# Substitutions in a Minibinder Against a *Hexamita inflata* Prolyl Isomerase

The target was a peptidyl-prolyl cis-trans isomerase from *Hexamita inflata*, possibly one domain of the full protein. Enzymes of this class speed the cis-trans interconversion of peptide bonds that precede proline. The binder was a minibinder of 70 residues.

Target sequence: MLFSCVLAQQYMKVTHHAVLDIFNLNQPIGQIRIALFGADYPNIVSNFMQLANGPENRQYAYCPFHSIIKNFMIQTGDFQRGDGRGKAILIQEPLETIQRNMPTTYSVAQTDGSQFYIVTGKQNHMKDPVFGHVIEGHYLVNWINEQNVDILNRPLSRIDIGGSRAEPVQEYILRIND

Starting binder sequence: MSRSRSYNLNNLTPEEKKEAIKELAEEGNIDDLEYVAKQYKWLASHDIPDAKEYGKLEKFVKELLKELRR

Every structure and every outcome described here was computed, and nothing was measured in an assay. Whether any of these designs binds in reality is unknown.

The site combined greasy patches with charged and polar ones. In the starting model, the binder's first loop and first helix lay against the target loop around Asn148, Val149 and Ile151. There Asn8 hydrogen-bonded to Asn148, while Leu9, Lys17 and Ala20 packed against Ile151. The second helix crossed a charged stretch, where Asp32 formed a salt bridge with the target's Arg85 and Lys38 formed one with its Asp112. Further along that helix, Trp42 and Leu43 covered a hydrophobic patch that included the target's Ile69, Phe72, Met73 and Tyr117. The loop that followed brought His46 and Ile48 to Phe72, and Asp47 to Asn124.

Each candidate was compared with the baseline, meaning the best design up to that point. A substitution was carried forward only when its candidate replaced the baseline.

## 1. Asp31Glu

Asp31 sat near the start of the binder's second helix, where its backbone hydrogen-bonded to the target's Arg85. The substitution lengthened the side chain by one methylene and kept its negative charge.

The Asp31Glu variant was predicted to bind the target about as well as the baseline, which was retained. Glu31 kept the backbone hydrogen bond to Arg85. Because that contact did not involve the side chain, a longer acid probably had little to disturb.

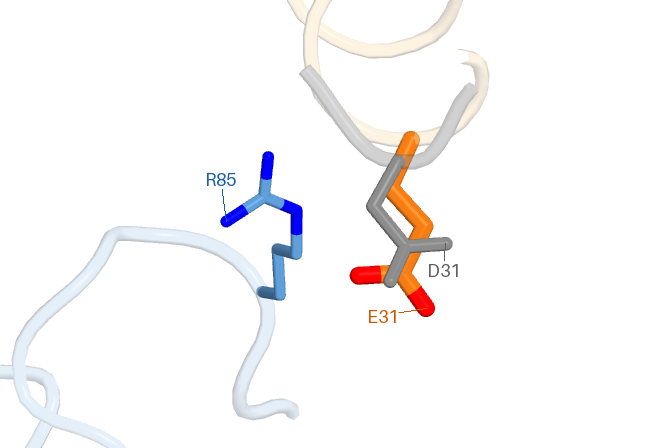
Close-up of Asp31Glu near the target's Arg85, with the old side chain in gray, the new one in orange and the target's residues in blue. Here and below, any dashes link polar atoms that lie close in one sampled model; the text goes by what most predictions agree on, which may be fewer bonds.

## 2. Tyr40Phe + Asp47Tyr

Tyr40, in the second helix, made only a slight contact with the target's Ile151. Asp47, in the loop after that helix, hydrogen-bonded to the target's Asn124 and packed against it. The first substitution removed a hydroxyl group, and the second replaced a small acid with a large aromatic residue.

Carrying Tyr40Phe + Asp47Tyr, the binder was predicted to be severely impaired in binding relative to the baseline, which stayed in place. Phe40 had no lasting contact with the target. Tyr47 lost the contacts with Asn124 and only grazed Asn71 and Phe72. The loss of a polar partner for Asn124 may have contributed, but the two substitutions were not separated.

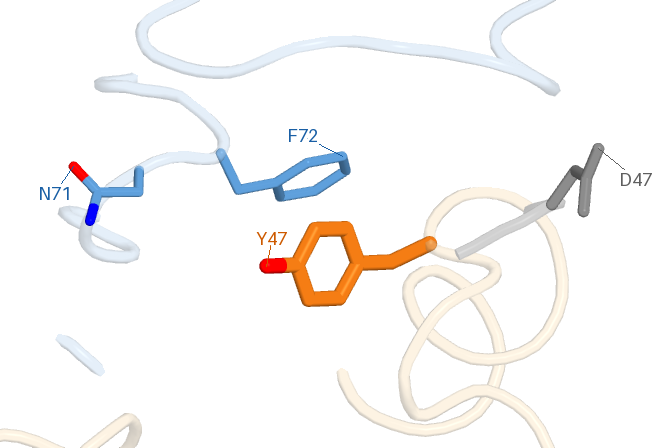
Close-up of Asp47Tyr near the target's Asn71 and Phe72, with the old binder laid onto the new pose.

## 3. Asn10Phe + Asp32Glu

Asn10, in the first loop, lightly touched the target's Gln147 and Val149. Asp32, in the second helix, formed a salt bridge with the target's Arg85 and packed against Leu152. One substitution placed an aromatic ring in the loop, and the other lengthened an acid.

Taken together, Asn10Phe + Asp32Glu were predicted to make the binder hold the target far less tightly than the baseline, which was kept. Glu32 preserved the salt bridge but no longer packed against Leu152, and Phe10 made only faint contact with Glu146 and Asn148. Nearby, the binder's Tyr35 lost its contacts with Gly84 and Arg154, although the backbone of Asp47 gained a hydrogen bond to Gln123. The longer acid may have fitted less well beside Leu152, but the share of each substitution remained unknown.

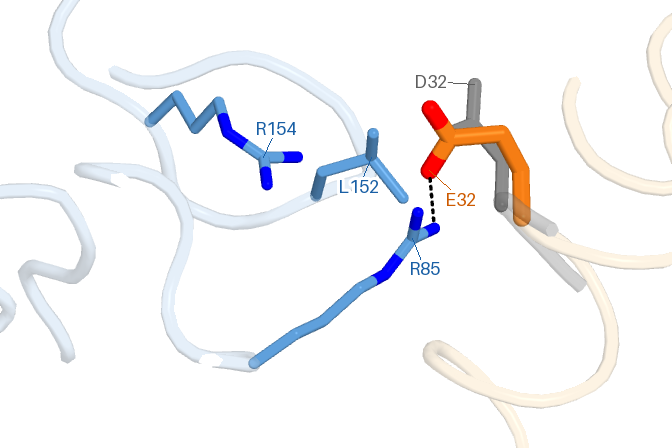
Close-up of Asp32Glu near the target's Arg85, Leu152 and Arg154.

## 4. Val36Leu

Val36 lay in the middle of the second helix and packed against the target's Leu152. The substitution kept the side chain aliphatic and made it larger.

With Val36Leu introduced into the binder, binding to the target was predicted to improve, and this candidate became the new baseline. Leu36 still packed against Leu152, while Asp47 lost its packing against Asn124 elsewhere. The likely reason was size: a larger aliphatic side chain could bury more greasy surface against Leu152.

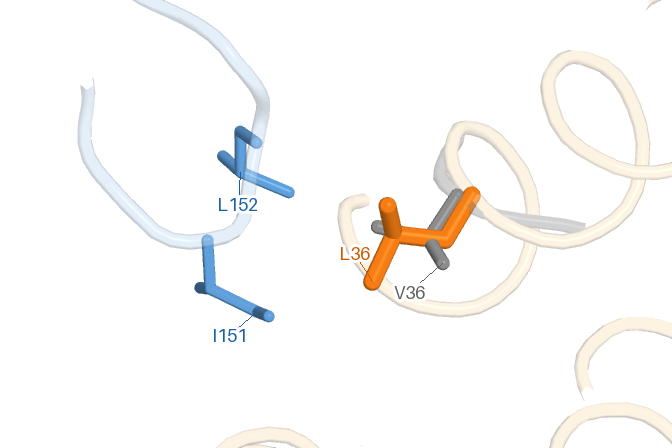
Close-up of Val36Leu near the target's Ile151 and Leu152.

## 5. Leu9Val + Gln39His

In the baseline that now carried Leu36, Leu9 of the first loop packed against the target's Val149 and Asp150. Gln39, in the second helix, hydrogen-bonded to Ser67 and Asn153. The substitutions shortened an aliphatic side chain and exchanged an amide for an imidazole.

With Leu9Val + Gln39His, the overall complex was predicted to be more tightly bound, and both substitutions were carried forward. Val9 formed a backbone-to-backbone hydrogen bond with Val149 and packed against Val149, Asp150 and Ile151. His39 kept the hydrogen bond to Ser67 but lost the one to Asn153. The fuller contacts at position 9 may have helped, though the pair was tested only as a unit.

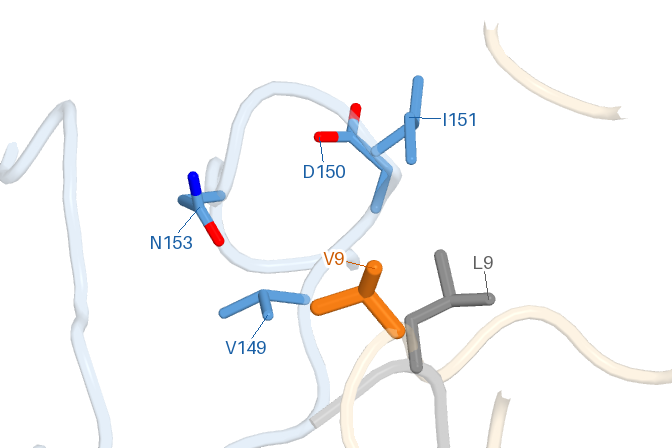
Close-up of Leu9Val near the target's Val149, Asp150, Ile151 and Asn153.

## 6. Asn10Gln

Asn10 made light contact with the target's Lys70 and Val149 in the new baseline. The substitution kept the amide and extended the side chain.

The Asn10Gln variant was predicted to bind the target about as well as the baseline, so Asn10 remained. Gln10 packed against Lys70, a firmer contact than Asn10 had made. The added contact probably contributed little on this polar, lightly covered part of the target.

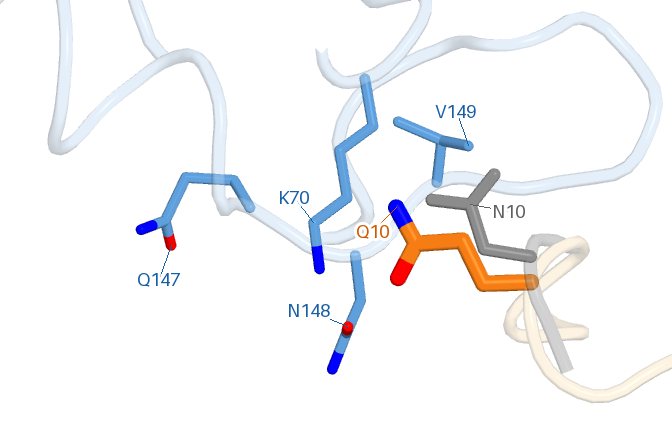
Close-up of Asn10Gln near the target's Lys70, Gln147, Asn148 and Val149.

## 7. Leu43Gln

Leu43, towards the end of the second helix, packed against the target's Ile69 and Phe72. The substitution replaced an aliphatic side chain with a polar amide of roughly similar length.

Carrying Leu43Gln, the binder was predicted to be impaired in binding relative to the baseline, which kept Leu43. Gln43 still packed against Ile69 and Phe72, while His39 lost its hydrogen bond to Ser67. Since the packing partners were unchanged, polarity was the likelier problem: an amide gains less than an aliphatic group from burial against a hydrophobic surface.

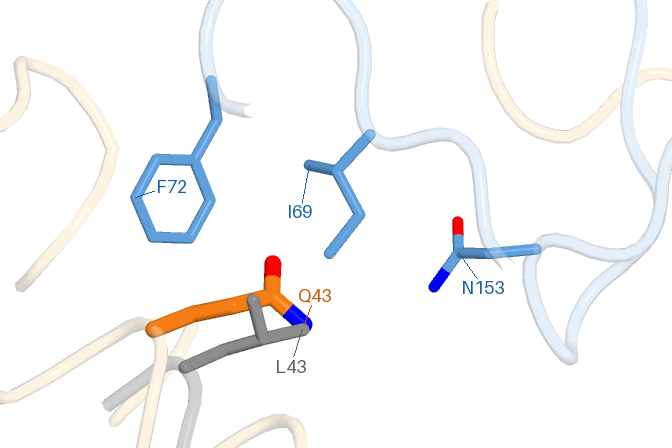
Close-up of Leu43Gln near the target's Ile69, Phe72 and Asn153.

## 8. Ser6Phe

Ser6 lay in the loop near the binder's N-terminus and had no lasting contact with the target. The substitution introduced a large aromatic side chain there.

Taken alone, the Ser6Phe variant was predicted to bind the target as tightly as the baseline, which was not replaced. Phe6 made only a marginal contact with Leu156. With so little of the ring engaged, its added hydrophobic surface probably had little effect.

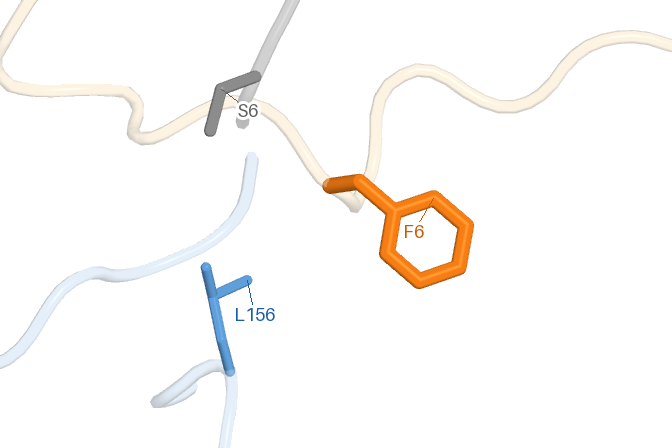
Close-up of Ser6Phe near the target's Leu156, with the old binder laid onto the new pose.

## 9. Arg5Lys + Val9Ser

Arg5, near the N-terminus, had no lasting contact with the target. Val9 formed the backbone-to-backbone hydrogen bond with Val149 and packed against Val149, Asp150 and Ile151. The first substitution kept a positive charge, and the second exchanged an aliphatic side chain for a small hydroxyl-bearing one.

With Arg5Lys + Val9Ser introduced, binding to the target was predicted to stay about the same, and neither substitution was adopted. Lys5 brushed Asp150 and Leu156. Ser9 kept the backbone pairing with Val149 and the packing against Asp150 and Ile151, and its side chain hydrogen-bonded to the backbone of both residues. These polar contacts may have offset the loss of hydrophobic packing against Val149.

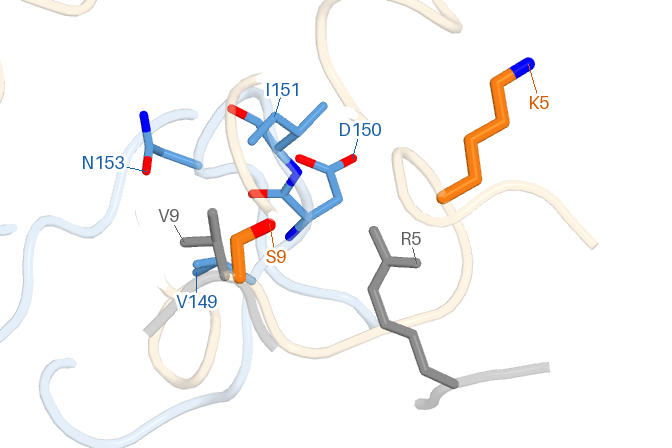
Close-up of Arg5Lys + Val9Ser near the target's Val149, Asp150, Ile151 and Asn153.

## 10. Leu36Val + Leu43Tyr

Leu36 packed against the target's Leu152, and Leu43 packed against Ile69 and Phe72. The first substitution restored the valine of the starting design, and the second put an aromatic residue with a hydroxyl group on the hydrophobic patch.

With Leu36Val + Leu43Tyr, the overall complex was predicted to be more loosely bound, and the baseline was retained. Val36 still packed against Leu152. Tyr43 kept Ile69 and Phe72 and added a hydrogen bond to Ser67, while His39 lost its own bond to that residue. Arg5 and Asp47 also gained contacts. The smaller side chain at position 36 may have cost some hydrophobic burial, but the effect of Tyr43 could not be isolated.

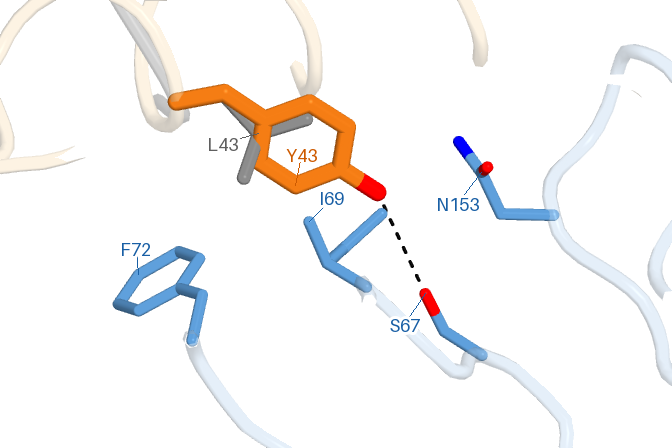
Close-up of Leu43Tyr near the target's Ser67, Ile69, Phe72 and Asn153.

## 11. His46Tyr

His46, in the loop after the second helix, packed against the target's Phe72 and Gln123. The substitution supplied a larger aromatic side chain with a hydroxyl group.

The His46Tyr variant was predicted to bind the target about as well as the baseline, and His46 was kept. Tyr46 packed against Phe72 and Met126 and hydrogen-bonded to Tyr117 and Asp128, but no longer packed against Gln123. The contacts alone did not explain why this apparently richer set brought no predicted gain.

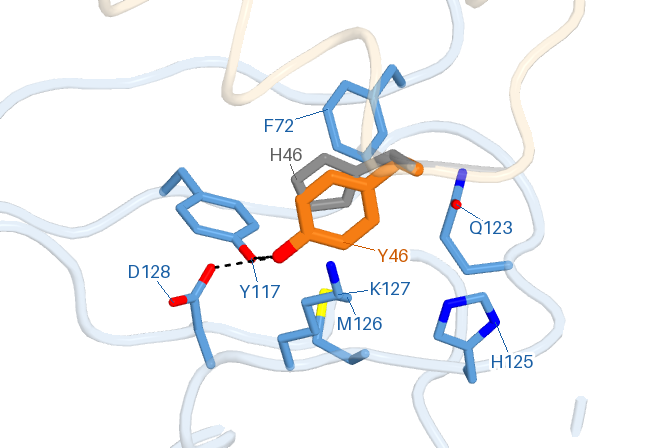
Close-up of His46Tyr near the target's Phe72, Tyr117, Gln123, His125, Met126, Lys127 and Asp128.

## 12. Val9Ser

This candidate carried the serine at position 9 without any change at Arg5. As before, Val9 of the baseline paired with Val149 through the backbone and packed against Val149, Asp150 and Ile151.

Carrying Val9Ser, the binder was predicted to be unchanged in binding relative to the baseline, which still held Val9. Ser9 again kept the backbone pairing, packed against Asp150 and Ile151, and hydrogen-bonded to their backbone through its side chain. The result agreed with the earlier pair and suggested that polar contacts could stand in for aliphatic packing here.

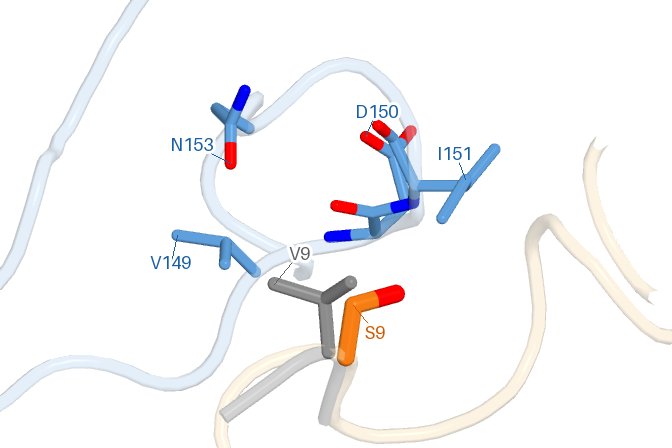
Close-up of Val9Ser near the target's Val149, Asp150, Ile151 and Asn153.

## 13. Asn10Asp

Asn10 still made only light contact with the target's Lys70 and Val149. The substitution changed a neutral amide into an acid of nearly the same size.

Taken alone, the Asn10Asp variant was predicted to bind the target as tightly as the baseline, and Asn10 was retained. Asp10 formed a salt bridge with Lys70, as their opposite charges would allow. The new pairing may have been offset by the cost of stripping water from both charges.

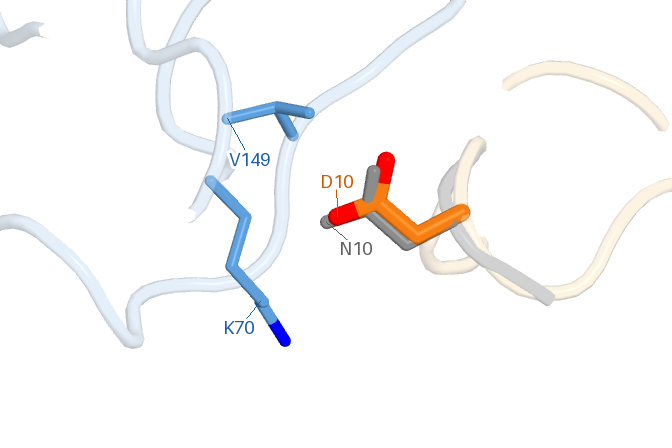
Close-up of Asn10Asp near the target's Lys70 and Val149.

## 14. Ala20Leu

Ala20, in the first helix, packed against the target's Ile151. The substitution replaced a very small side chain with a much larger aliphatic one.

With Ala20Leu introduced into the binder, binding to the target was predicted to stay about the same, and the baseline stood. Leu20 packed against the same Ile151. Elsewhere, Ser4 gained a backbone-to-backbone hydrogen bond with Ile151, and Arg5 formed a salt bridge with Asp150 and packed against Leu152. Ile151 was already covered by neighboring binder residues, so extra bulk may have added little.

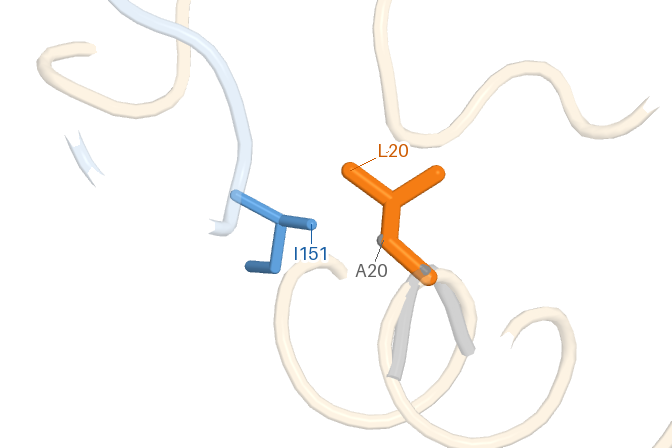
Close-up of Ala20Leu near the target's Ile151.

## 15. His39Ser + His46Ser

His39 hydrogen-bonded to the target's Ser67, and His46 packed against Phe72 and Gln123. Both substitutions replaced an imidazole with a small hydroxyl-bearing side chain.

With His39Ser + His46Ser, the overall complex was predicted to be just as tightly bound, and the two histidines stayed in the baseline. Ser39 had no lasting contact with the target, while Ser46 still packed against Phe72. Ile48 lost its packing against Phe72, but Leu36 reached Ile151, and Asp47 gained hydrogen bonds to His125 and the backbone of Asn124. Those gains may have compensated for the losses.

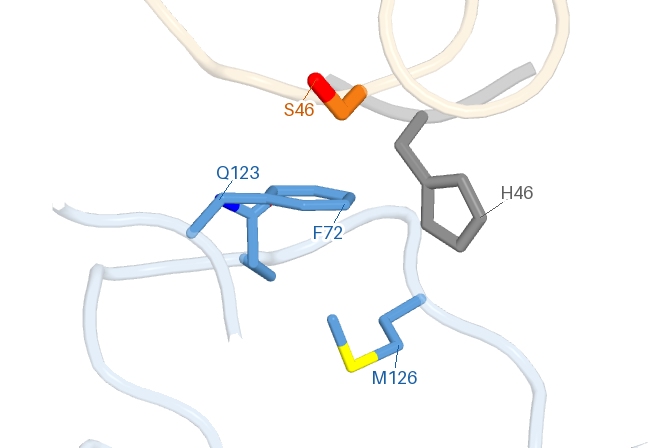
Close-up of His46Ser near the target's Phe72, Gln123 and Met126.

## 16. His46Gln

His46 again started from its packing against the target's Phe72 and Gln123. This substitution replaced the ring with a flexible amide side chain.

The His46Gln variant was predicted to bind the target about as well as the baseline, which was left unchanged. Gln46 kept the packing against Phe72 and lost that against Gln123. Contact with Phe72 evidently did not require an aromatic partner in the model.

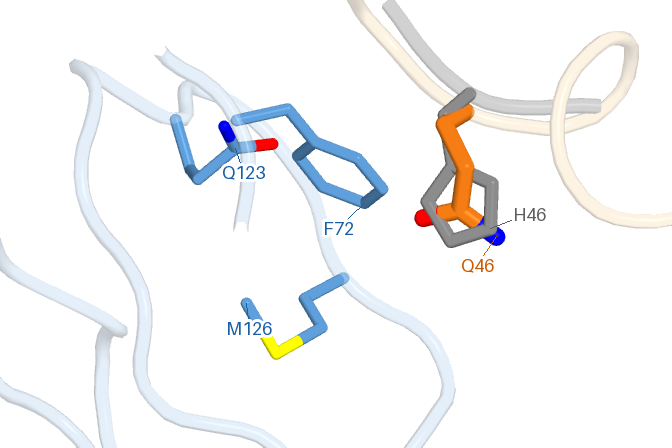
Close-up of His46Gln near the target's Phe72, Gln123 and Met126.

## 17. Asp31Glu + His46Tyr

Asp31 hydrogen-bonded through its backbone to the target's Arg85, and His46 packed against Phe72 and Gln123. Both substitutions had been modelled singly, Asp31Glu in the starting design and His46Tyr in the current baseline.

Carrying Asp31Glu + His46Tyr, the binder was predicted to be unchanged in binding relative to the baseline, and neither substitution was adopted. Glu31 kept the backbone hydrogen bond and added a salt bridge with Arg81. Tyr46 packed against Phe72, Met126 and Lys127 and hydrogen-bonded to Tyr117 and Asp128, while Ser45 gained a hydrogen bond to Lys127. The contacts did not show why these additions failed to raise the prediction.

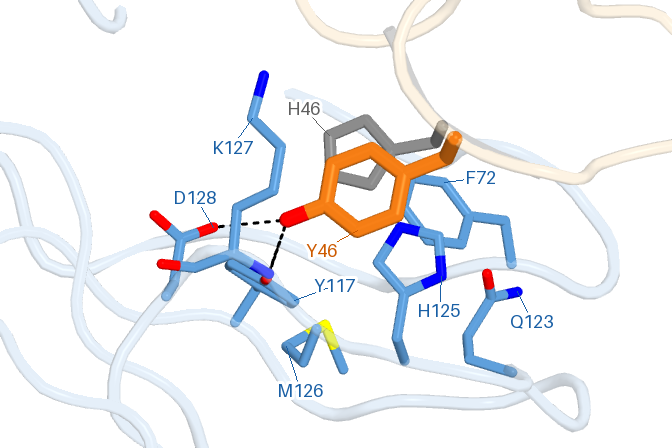
Close-up of His46Tyr near the target's Phe72, Tyr117, Gln123, His125, Met126, Lys127 and Asp128.

## 18. Leu24Met + Lys38Arg

Leu24, in the first helix, lightly touched the target's Ile151 and Leu152. Lys38, in the second, formed a salt bridge with Asp112 despite lying close to the like-charged Lys87. Both substitutions were conservative, one hydrophobic and one positively charged.

Taken together, Leu24Met + Lys38Arg were predicted to leave the binder holding the target as tightly as the baseline, which was not replaced. Met24 made the same light contacts. Arg38 kept both the salt bridge and the nearby like charge, and its side chain added a hydrogen bond to the backbone of Gly84. Retaining the positive charge opposite Asp112 probably preserved the main interaction.

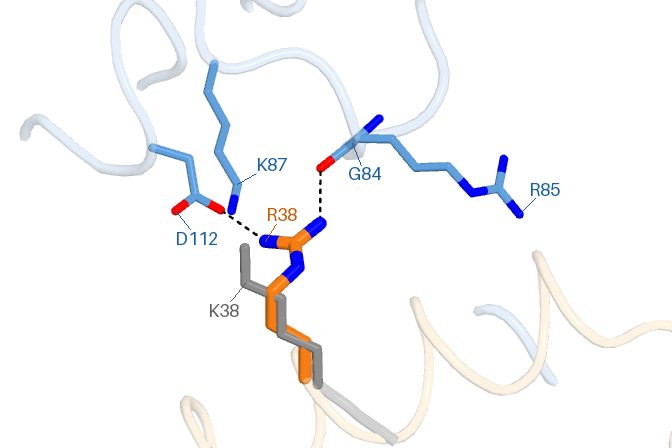
Close-up of Lys38Arg near the target's Gly84, Arg85, Lys87 and Asp112.

## The best design

The best design was the baseline set by Leu9Val + Gln39His, which also carried Val36Leu. It was predicted to bind better than the starting design, through an interface modelled with confidence.

Final binder sequence: MSRSRSYNVNNLTPEEKKEAIKELAEEGNIDDLEYLAKHYKWLASHDIPDAKEYGKLEKFVKELLKELRR

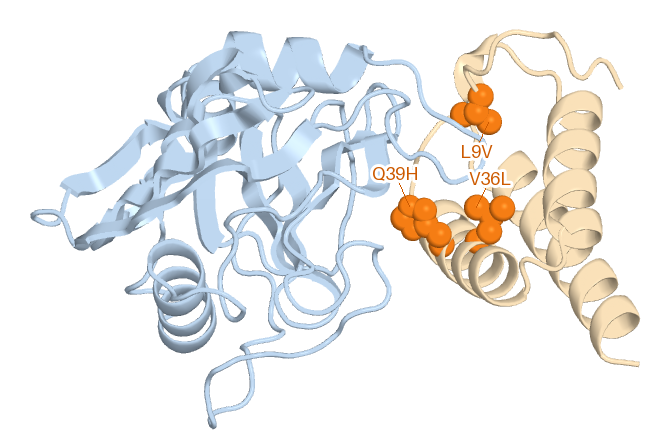
The whole final complex, with the target in pale blue, the binder in pale orange and the side chains that differ from the start shown as orange spheres.

## What this target wants from a binder

The predictions favored a well-filled aliphatic contact in the middle of the second helix. Leucine at position 36, against the target's Leu152, gave the clearest single gain, and the return to valine was part of a weaker pair. At position 43, against Ile69 and Phe72, leucine was the best residue modelled. Glutamine there was predicted to weaken binding, so a polar amide is best avoided; tyrosine remained in doubt because it was tested only alongside Leu36Val.

Charge mattered in the choice of partners. A positive residue at position 38 suited Asp112, and arginine served about as well as lysine, although it was modelled only together with Leu24Met. Aspartate at positions 32 and 47 is the cautious choice, facing Arg85 and Asn124 respectively. Glutamate at 32 and tyrosine at 47 each appeared in a much weaker pair, but neither was shown to be the cause. At position 31, glutamate was as acceptable as aspartate.

Other positions were forgiving. Position 9 accepted valine or serine, both of which kept the backbone pairing with Val149. Position 10 tolerated asparagine, glutamine or aspartate, whereas phenylalanine was seen only in a much weaker pair. Position 46 accepted histidine, tyrosine, glutamine and, in a pair, serine. The hydrogen bond from His39 to Ser67 appeared dispensable, since its loss in the double serine candidate carried no predicted penalty. Extra bulk at positions 6 and 20 brought no predicted benefit.

Asn8, Lys17, Tyr35, Trp42 and Ile48 also contributed to the modelled interface but were never varied, so their importance remained untested. Overall, the predictions favored protecting the aliphatic contacts at 36 and 43 and matching charge at 32 and 38. They also cautioned against counting new contacts as improvements, because several candidates gained them without any predicted gain in binding.